Substitution by substitution: a nanobody against a GntR family regulator

The target is a GntR family transcriptional regulator from Micromonospora.

Target sequence: MIDYGSGLAVYRQVAAHFRDRIRSGELAPGERLPYEGRLAQELGIGRGTVQDAYRLLRNEGLVVTERGYGTYVVEPPPRTRIKVPRGSLIWSRMPTEAERAQLGIEPGAVVPVFEYQTGKQPIQGPFAADRTELTTA

Starting nanobody, numbered sequentially rather than by an antibody scheme: QLQLVESGGGLVQAGGSMRLSCAASGSISNSDMGWHRQAPGKQRELVAAILGKSIIYDDSVKGRFTISRDNTKNTVYLQMNSLKVEDTAVYYCARWNLGLSSSSSYWGQGTQVTVSS

Predicted structure:
Amino acid sequence: MIDYGSGLAVYRQVAAHFRDRIRSGELAPGERLPYEGRLAQELGIGRGTVQDAYRLLRNEGLVVTERGYGTYVVEPPPRTRIKVPRGSLIWSRMPTEAERAQLGIEPGAVVPVFEYQTGKQPIQGPFAADRTELTTA
Amino acid sequence: QLQLVESGGGLVQAGGSMRLSCAASGSISNSDMGWHRQAPGKQRELVAAILGKSIIYDDSVKGRFTISRDNTKNTVYLQMNSLKVEDTAVYYCARWNLGLSSSSSYWGQGTQVTVSS
Repeated sequence: MIDYGSGLAVYRQVAAHFRDRIRSGELAPGERLPYEGRLAQELGIGRGTVQDAYRLLRNEGLVVTERGYGTYVVEPPPRTRIKVPRGSLIWSRMPTEAERAQLGIEPGAVVPVFEYQTGKQPIQGPFAADRTELTTA
Repeated sequence: QLQLVESGGGLVQAGGSMRLSCAASGSISNSDMGWHRQAPGKQRELVAAILGKSIIYDDSVKGRFTISRDNTKNTVYLQMNSLKVEDTAVYYCARWNLGLSSSSSYWGQGTQVTVSS
């Protein structure tokens, strides 16, 4: 078994720590992470190292940074169920800036969109992945 | 207030080993714990930390140092092997609550480690 945590740069190890706490629920949705400067000071590591750790978490869609508020755990919206016909082709992509606005995706959030196509019908979507369930039932 | 007391420092020849202990006055279960060091004329730097289930080592000590915890004794250890002159520093034990909105930290008084060639 490969232990990637022990061989990673410090910023990746810091990111893994917060990721684990988010996944376990110890850091609940909406909960704020320590300010980057304070964390750097308390851990005795470079501010850039903490910035890289938080950037990794943002890129993974786990946290959002808001100007004037800080970085907090993503609060997923309630999911809307979309029925997708059997035999459809489903794919994902990153939304355009206009699509982010139309879908109400928070600034800085990393949220992919789903699309699907059934036969020769027009492509359906985009649907924000954090608030959409696709079902064949 | 949580109190942290380091022990185990002293003089050791390069290539030798030493184990530092950090006794806490209260429970350290569910706490983030770590070791820092400050060499003369340098800034304090992280050596090793236990953050939840994760263990972090600075690249300069990876493979030579091991951090561990005994929650029943409220003690954190730093086992230092293959010591180098560059490891000479005052070593500090720390405790954090990094997941809280009003994080707090506690630091010990430090213990001197001197590695002679």

All structures and binding outcomes here are computed by a model, and none is measured.

Q: What happens when the nanobody's CDR2 loop takes the substitution serine 54 to histidine?

A: The variant is predicted to bind far better and becomes the parent, the design that later variants are built on and compared with. The starting nanobody has no reliable placement on the target. Now His54 rests against Ala16 and His17 of a target helix and hydrogen-bonds to its Asp20. Histidine offers a flat face and polar nitrogens at a reach serine lacks, which probably suits this patch.

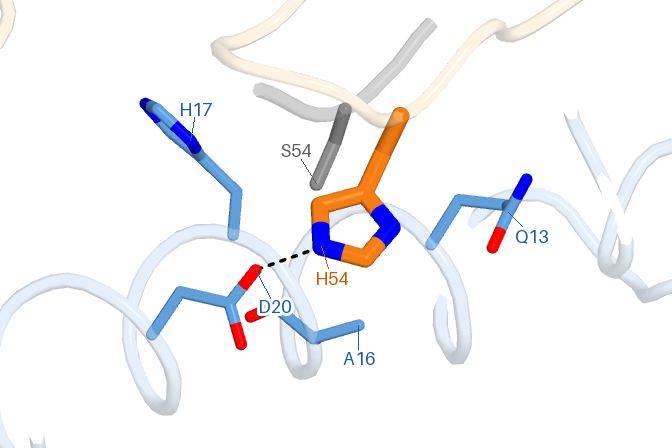
Serine 54 to histidine beside target Gln13, Ala16, His17 and Asp20, with the old side chain gray, the new one orange and target residues blue. Here and below, any dashes link polar atoms that lie close in one sampled model; the description keeps to bonds found in a majority of the models.

Q: How does serine 105 to threonine, in CDR3, fare?

A: Predicted binding is about the same, so the parent stays. Ser105 hydrogen-bonds to the target's Glu42, whereas Thr105 only grazes it, suggesting that this bond contributes little here.

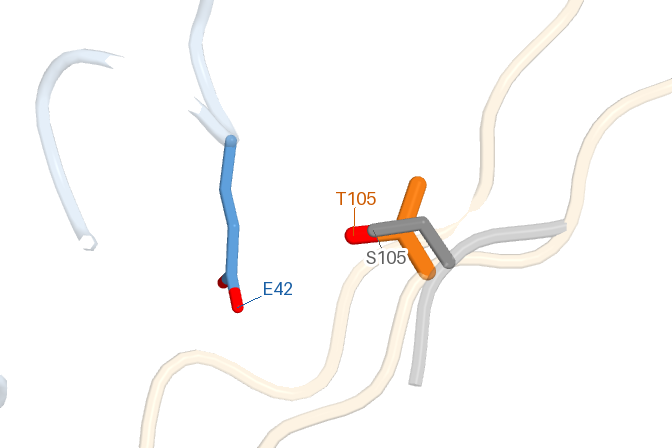
Serine 105 to threonine beside target Glu42.

Q: What about isoleucine 56 to glutamine, in CDR2?

A: This variant is predicted to bind far worse and is dropped. Ile56 lies against the target's Val10 and Gln13, and with glutamine the nanobody can no longer be placed reliably. A polar amide is probably a poor replacement for a branched hydrocarbon next to valine.

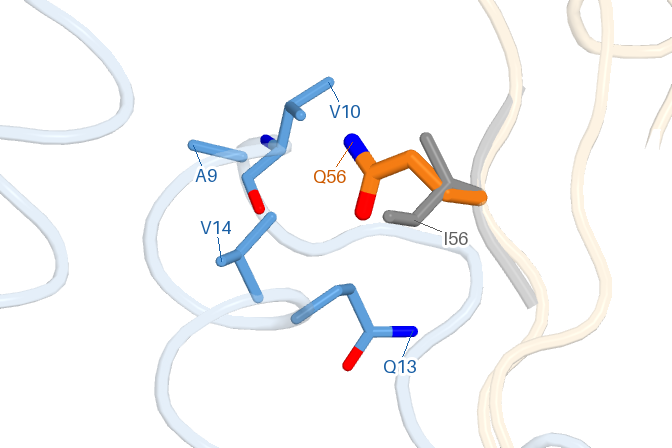
Isoleucine 56 to glutamine, overlaid on the parent's pose, near target Ala9, Val10, Gln13 and Val14.

Q: What comes of combining glycine 52 to leucine and isoleucine 55 to leucine in CDR2 with serine 102 to threonine in CDR3?

A: The combination is predicted to bind worse, and none of it is kept. Leu52 presses on target His17 and Arg21, where glycine only brushes His17. Leu55 retains the backbone hydrogen bond to target Gln13 but loses isoleucine's packing on Asp3. Thr102 just reaches target Arg38, while serine has no steady contact.

Elsewhere, the binder's Asp32 and Leu98 gain packing on target His17, and Asp32 forms a salt bridge with target Arg21, but the binder's Leu51 loses its backbone hydrogen bond to His17. The losses may outweigh the gains, though no single substitution can be blamed.

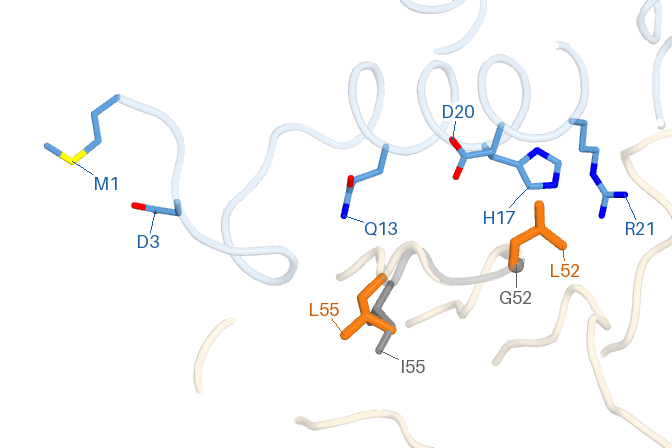
Glycine 52 to leucine and isoleucine 55 to leucine near target Asp3, Gln13, His17 and Arg21.

Q: What does histidine 54 to asparagine do?

A: Predicted binding is far worse, so His54 stays. The parent's ring touches target Ala16 and His17 and bonds to Asp20, while the variant has no dependable pose. Asparagine can also form hydrogen bonds, but it may lack the reach and surface to bond and pack at once.

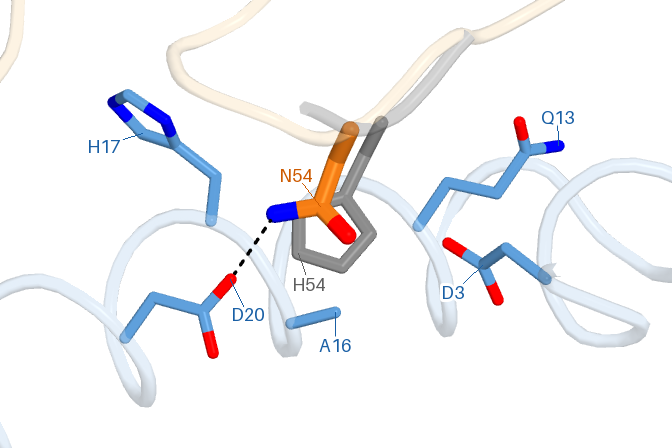
Histidine 54 to asparagine near target Gln13, Ala16, His17 and Asp20.

Q: And isoleucine 50 to leucine, also in CDR2?

A: The prediction hardly moves, and the parent is retained. Neither side chain makes lasting contact with the target, which probably explains the tolerance.

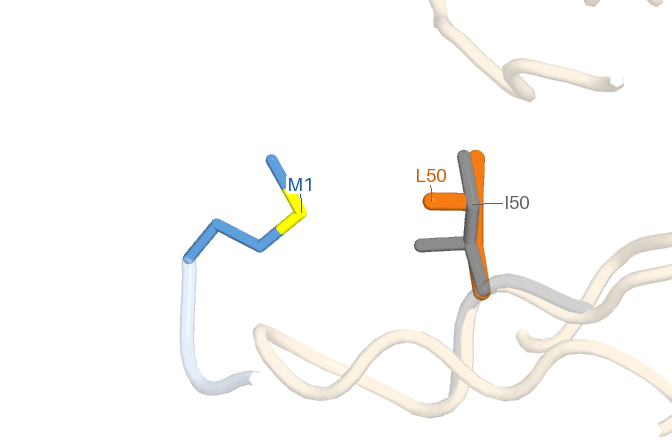
Isoleucine 50 to leucine with target Met1.

Q: What follows from leucine 100 to proline, in CDR3?

A: The variant is predicted to bind better and becomes the parent. Leu100 leans on target Arg32, whereas Pro100 settles against the target's loop residues Leu27 and Glu31. Its neighbours gain contacts too: Ser101 bonds backbone to backbone with target Arg32, Ser103 meets target Pro34, and Ser105 adds a backbone hydrogen bond to target Glu42. Proline restricts the backbone and may hold CDR3 in a shape that fits this surface.

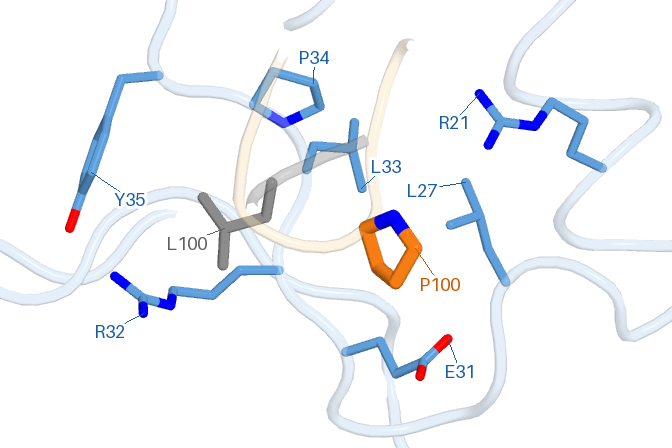
Leucine 100 to proline near target Leu27, Glu31, Arg32 and Pro34.

Q: How do lysine 53 to arginine in CDR2, with tryptophan 96 to phenylalanine and serine 101 to glycine in CDR3, fare together?

A: They leave predicted binding about level and are not carried forward. Arg53 forms a salt bridge with target Asp20, which lysine scarcely reaches. Phe96 preserves tryptophan's packing on target Glu42 and Leu43 but, lacking the ring NH, loses the hydrogen bond to Glu42's backbone. Gly101 gives up the bond to target Arg32 and only skims Arg38.

The binder's Leu51 gains packing on target Leu43, and its Gly99 a backbone bond to target Arg38. Meanwhile its Leu98 loses a backbone bond to target Arg21, and Pro100 leaves target Leu27 and Glu31. These changes may cancel out.

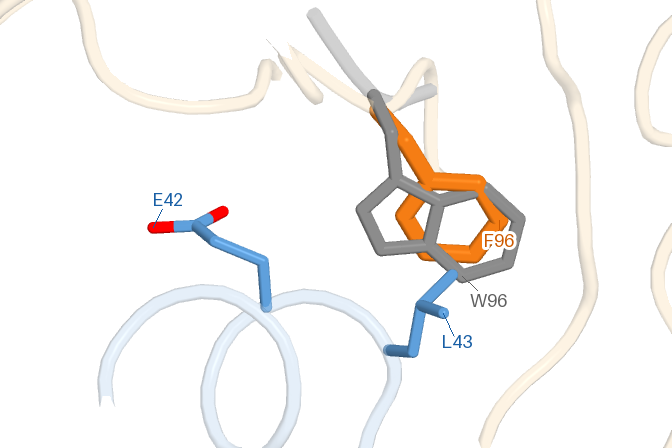
Tryptophan 96 to phenylalanine beside target Glu42 and Leu43.

Q: What about lysine 53 to serine, serine 101 to aspartate and serine 103 to valine in one variant?

A: It is predicted to bind much like the parent, which stays. Ser53, like lysine, barely meets target Asp20. Asp101 loses the backbone bond to target Arg32 and finds no steady partner. Val103 keeps serine's contact with target Pro34 and backbone bond to Arg38, and adds packing on Arg38 and Glu42. The binder's Ser105 loses its backbone bond to that glutamate.

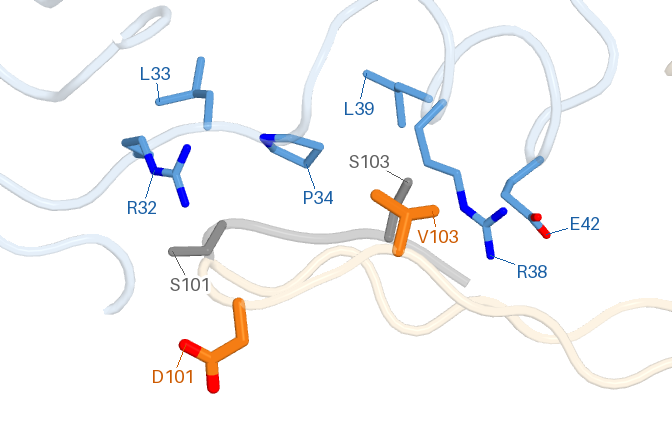
Serine 101 to aspartate and serine 103 to valine near target Arg32, Pro34, Arg38 and Glu42.

Q: What does serine 103 to valine do alone?

A: Predicted binding is essentially unchanged, and the parent stands. Valine again extends the packing from target Pro34 to Arg38 and Glu42 while keeping the backbone bond to Arg38. The contacts do not explain why this brings no gain.

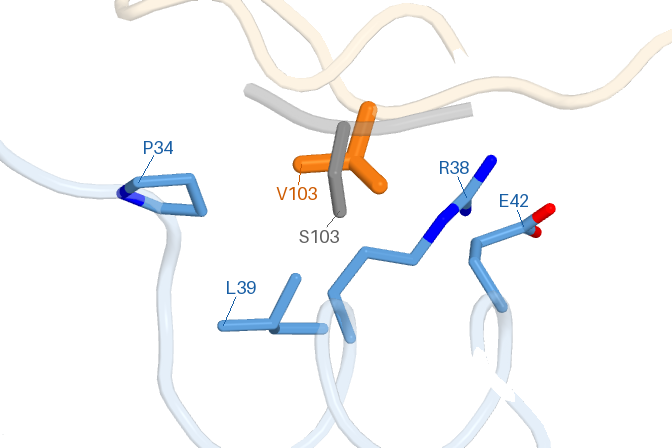
Serine 103 to valine near target Pro34, Arg38, Leu39 and Glu42.

Q: How does leucine 51 to tyrosine, in CDR2, turn out?

A: Far worse binding is predicted, and the variant is discarded. Leu51 both packs against target His17 and makes a backbone hydrogen bond to it. With tyrosine, no trustworthy pose emerges, perhaps because the larger, rigid ring cannot fit so close to the helix.

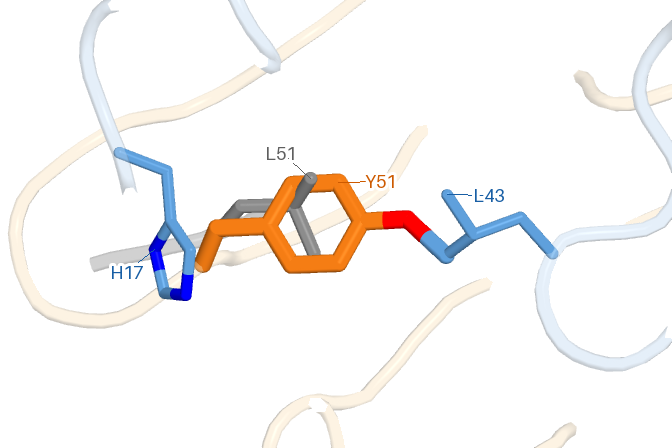
Leucine 51 to tyrosine near target His17 and Leu43.

Q: What happens when CDR3 takes leucine 98 to isoleucine, serine 103 to valine and serine 105 to threonine together?

A: This variant is predicted to bind better, and all three substitutions pass into the new parent. Ile98 keeps the backbone bond to target Arg21 and the contact with Leu39, but trades Leu43 for Phe18. Val103 loses serine's backbone bond to target Arg38 and lies across Pro34, Arg38, Leu39 and Glu42. Thr105 keeps a side-chain hydrogen bond to target Glu42 without the backbone one, and the binder's His36 stops packing on target Leu43.

The branched side chains may fit this partly hydrophobic patch more closely. Val103 and Thr105 each change little alone, the latter on an earlier parent, but Ile98 is not tested separately, so the gain belongs to the combination.

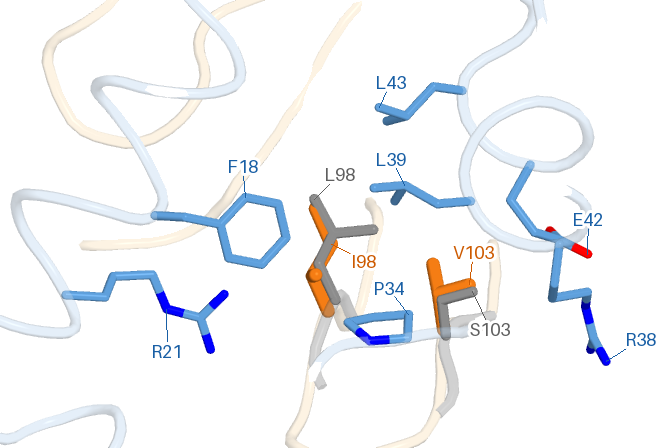
Leucine 98 to isoleucine and serine 103 to valine near target Phe18, Arg21, Pro34, Arg38, Leu39 and Glu42.

Q: What is the effect of lysine 53 to arginine by itself?

A: There is no clear change in predicted binding, so Lys53 remains. Arginine turns a glancing contact with target Asp20 into a salt bridge, and the binder's Leu51 gains packing on target Leu43. The cost of pulling charged groups away from water may offset their attraction.

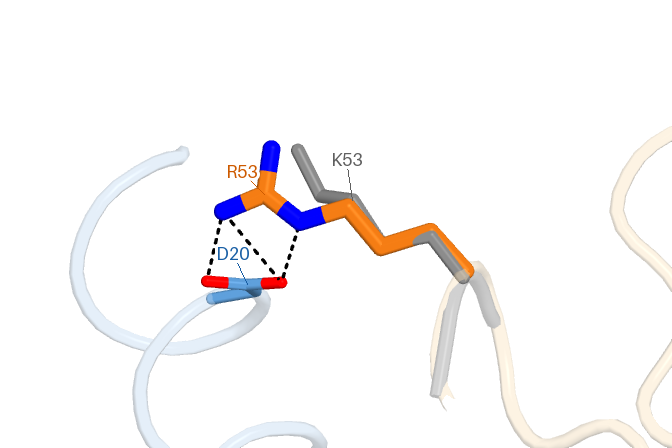
Lysine 53 to arginine beside target Asp20.

Q: How does histidine 54 to glutamine fare?

A: The variant is predicted to bind worse and is set aside. Gln54 still touches target Ala16 and His17 and bonds to Asp20, but loses the packing on Gln13 that histidine has in this parent. Its length may preserve a pose that serine and asparagine cannot, while covering the helix less well than a ring.

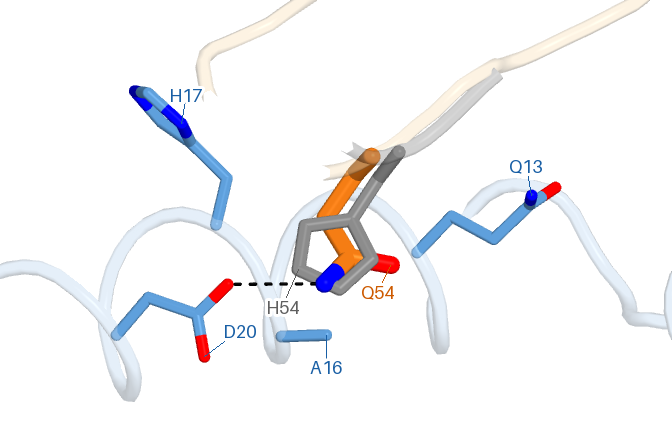
Histidine 54 to glutamine near target Gln13, Ala16, His17 and Asp20.

Q: What does serine 101 to glycine do alone?

A: It is predicted to bind about as well as the parent, which is kept. The bond to target Arg32 survives, as it uses only backbone atoms, and the binder's Ile98 shifts from target Leu39 to Pro34. The serine side chain appears dispensable.

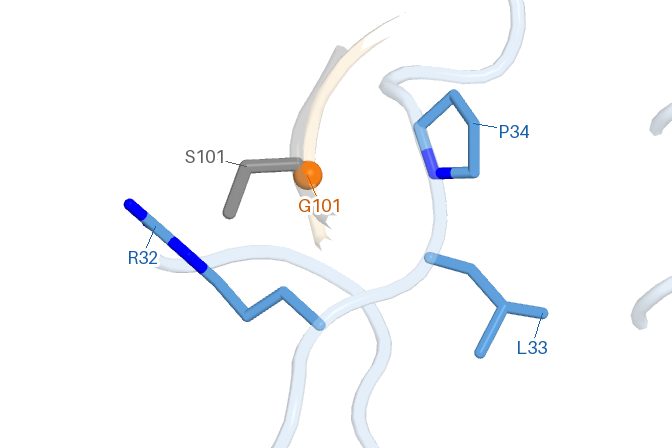
Serine 101 to glycine near target Arg32, Leu33 and Pro34.

The best design overall carries serine 54 to histidine, leucine 98 to isoleucine, leucine 100 to proline, serine 103 to valine and serine 105 to threonine. It has a confidently modelled interface and is predicted to bind far better than the start.

Final sequence: QLQLVESGGGLVQAGGSMRLSCAASGSISNSDMGWHRQAPGKQRELVAAILGKHIIYDDSVKGRFTISRDNTKNTVYLQMNSLKVEDTAVYYCARWNIGPSSVSTYWGQGTQVTVSS

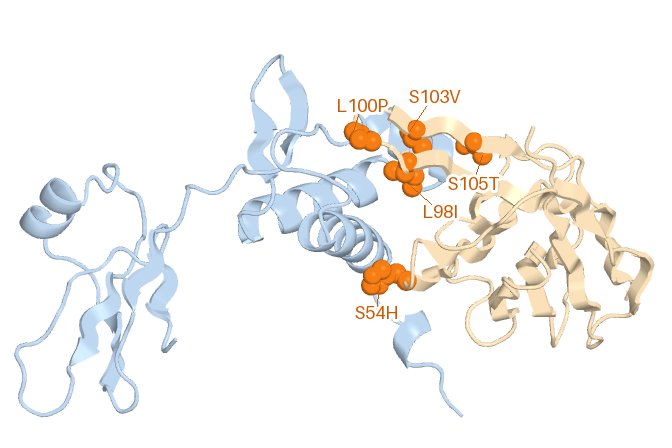
The whole final complex, with the target pale blue, the nanobody pale orange and side chains that differ from the start as orange spheres.

Against the target's helical face from Val10 to Asp20, the predictions favor a closely fitted CDR2. That means histidine at 54 to pack and bond to target Asp20, and aliphatic side chains at 51 and 56, with leucine against target His17 and isoleucine against Val10 and Gln13.

In CDR3, they favor proline at 100 against target Leu27 and Glu31, and Ile98, Val103 and Thr105 as a set across target Phe18, Pro34, Leu39 and Glu42. An aromatic ring at 96 covers target Glu42 and Leu43. Around these loops, the binder's Asp32 meets target His17, and its framework residues His36, Leu46 and Lys62 meet target Leu43, Ile45 and Ser6, respectively.

Binder positions 50, 53 and 101 tolerate the substitutions tried, and an added salt bridge to target Asp20 brings no predicted gain. The predictions argue against serine, asparagine or glutamine at 54, tyrosine at 51, glutamine at 56, and the combination of Leu52, Leu55 and Thr102.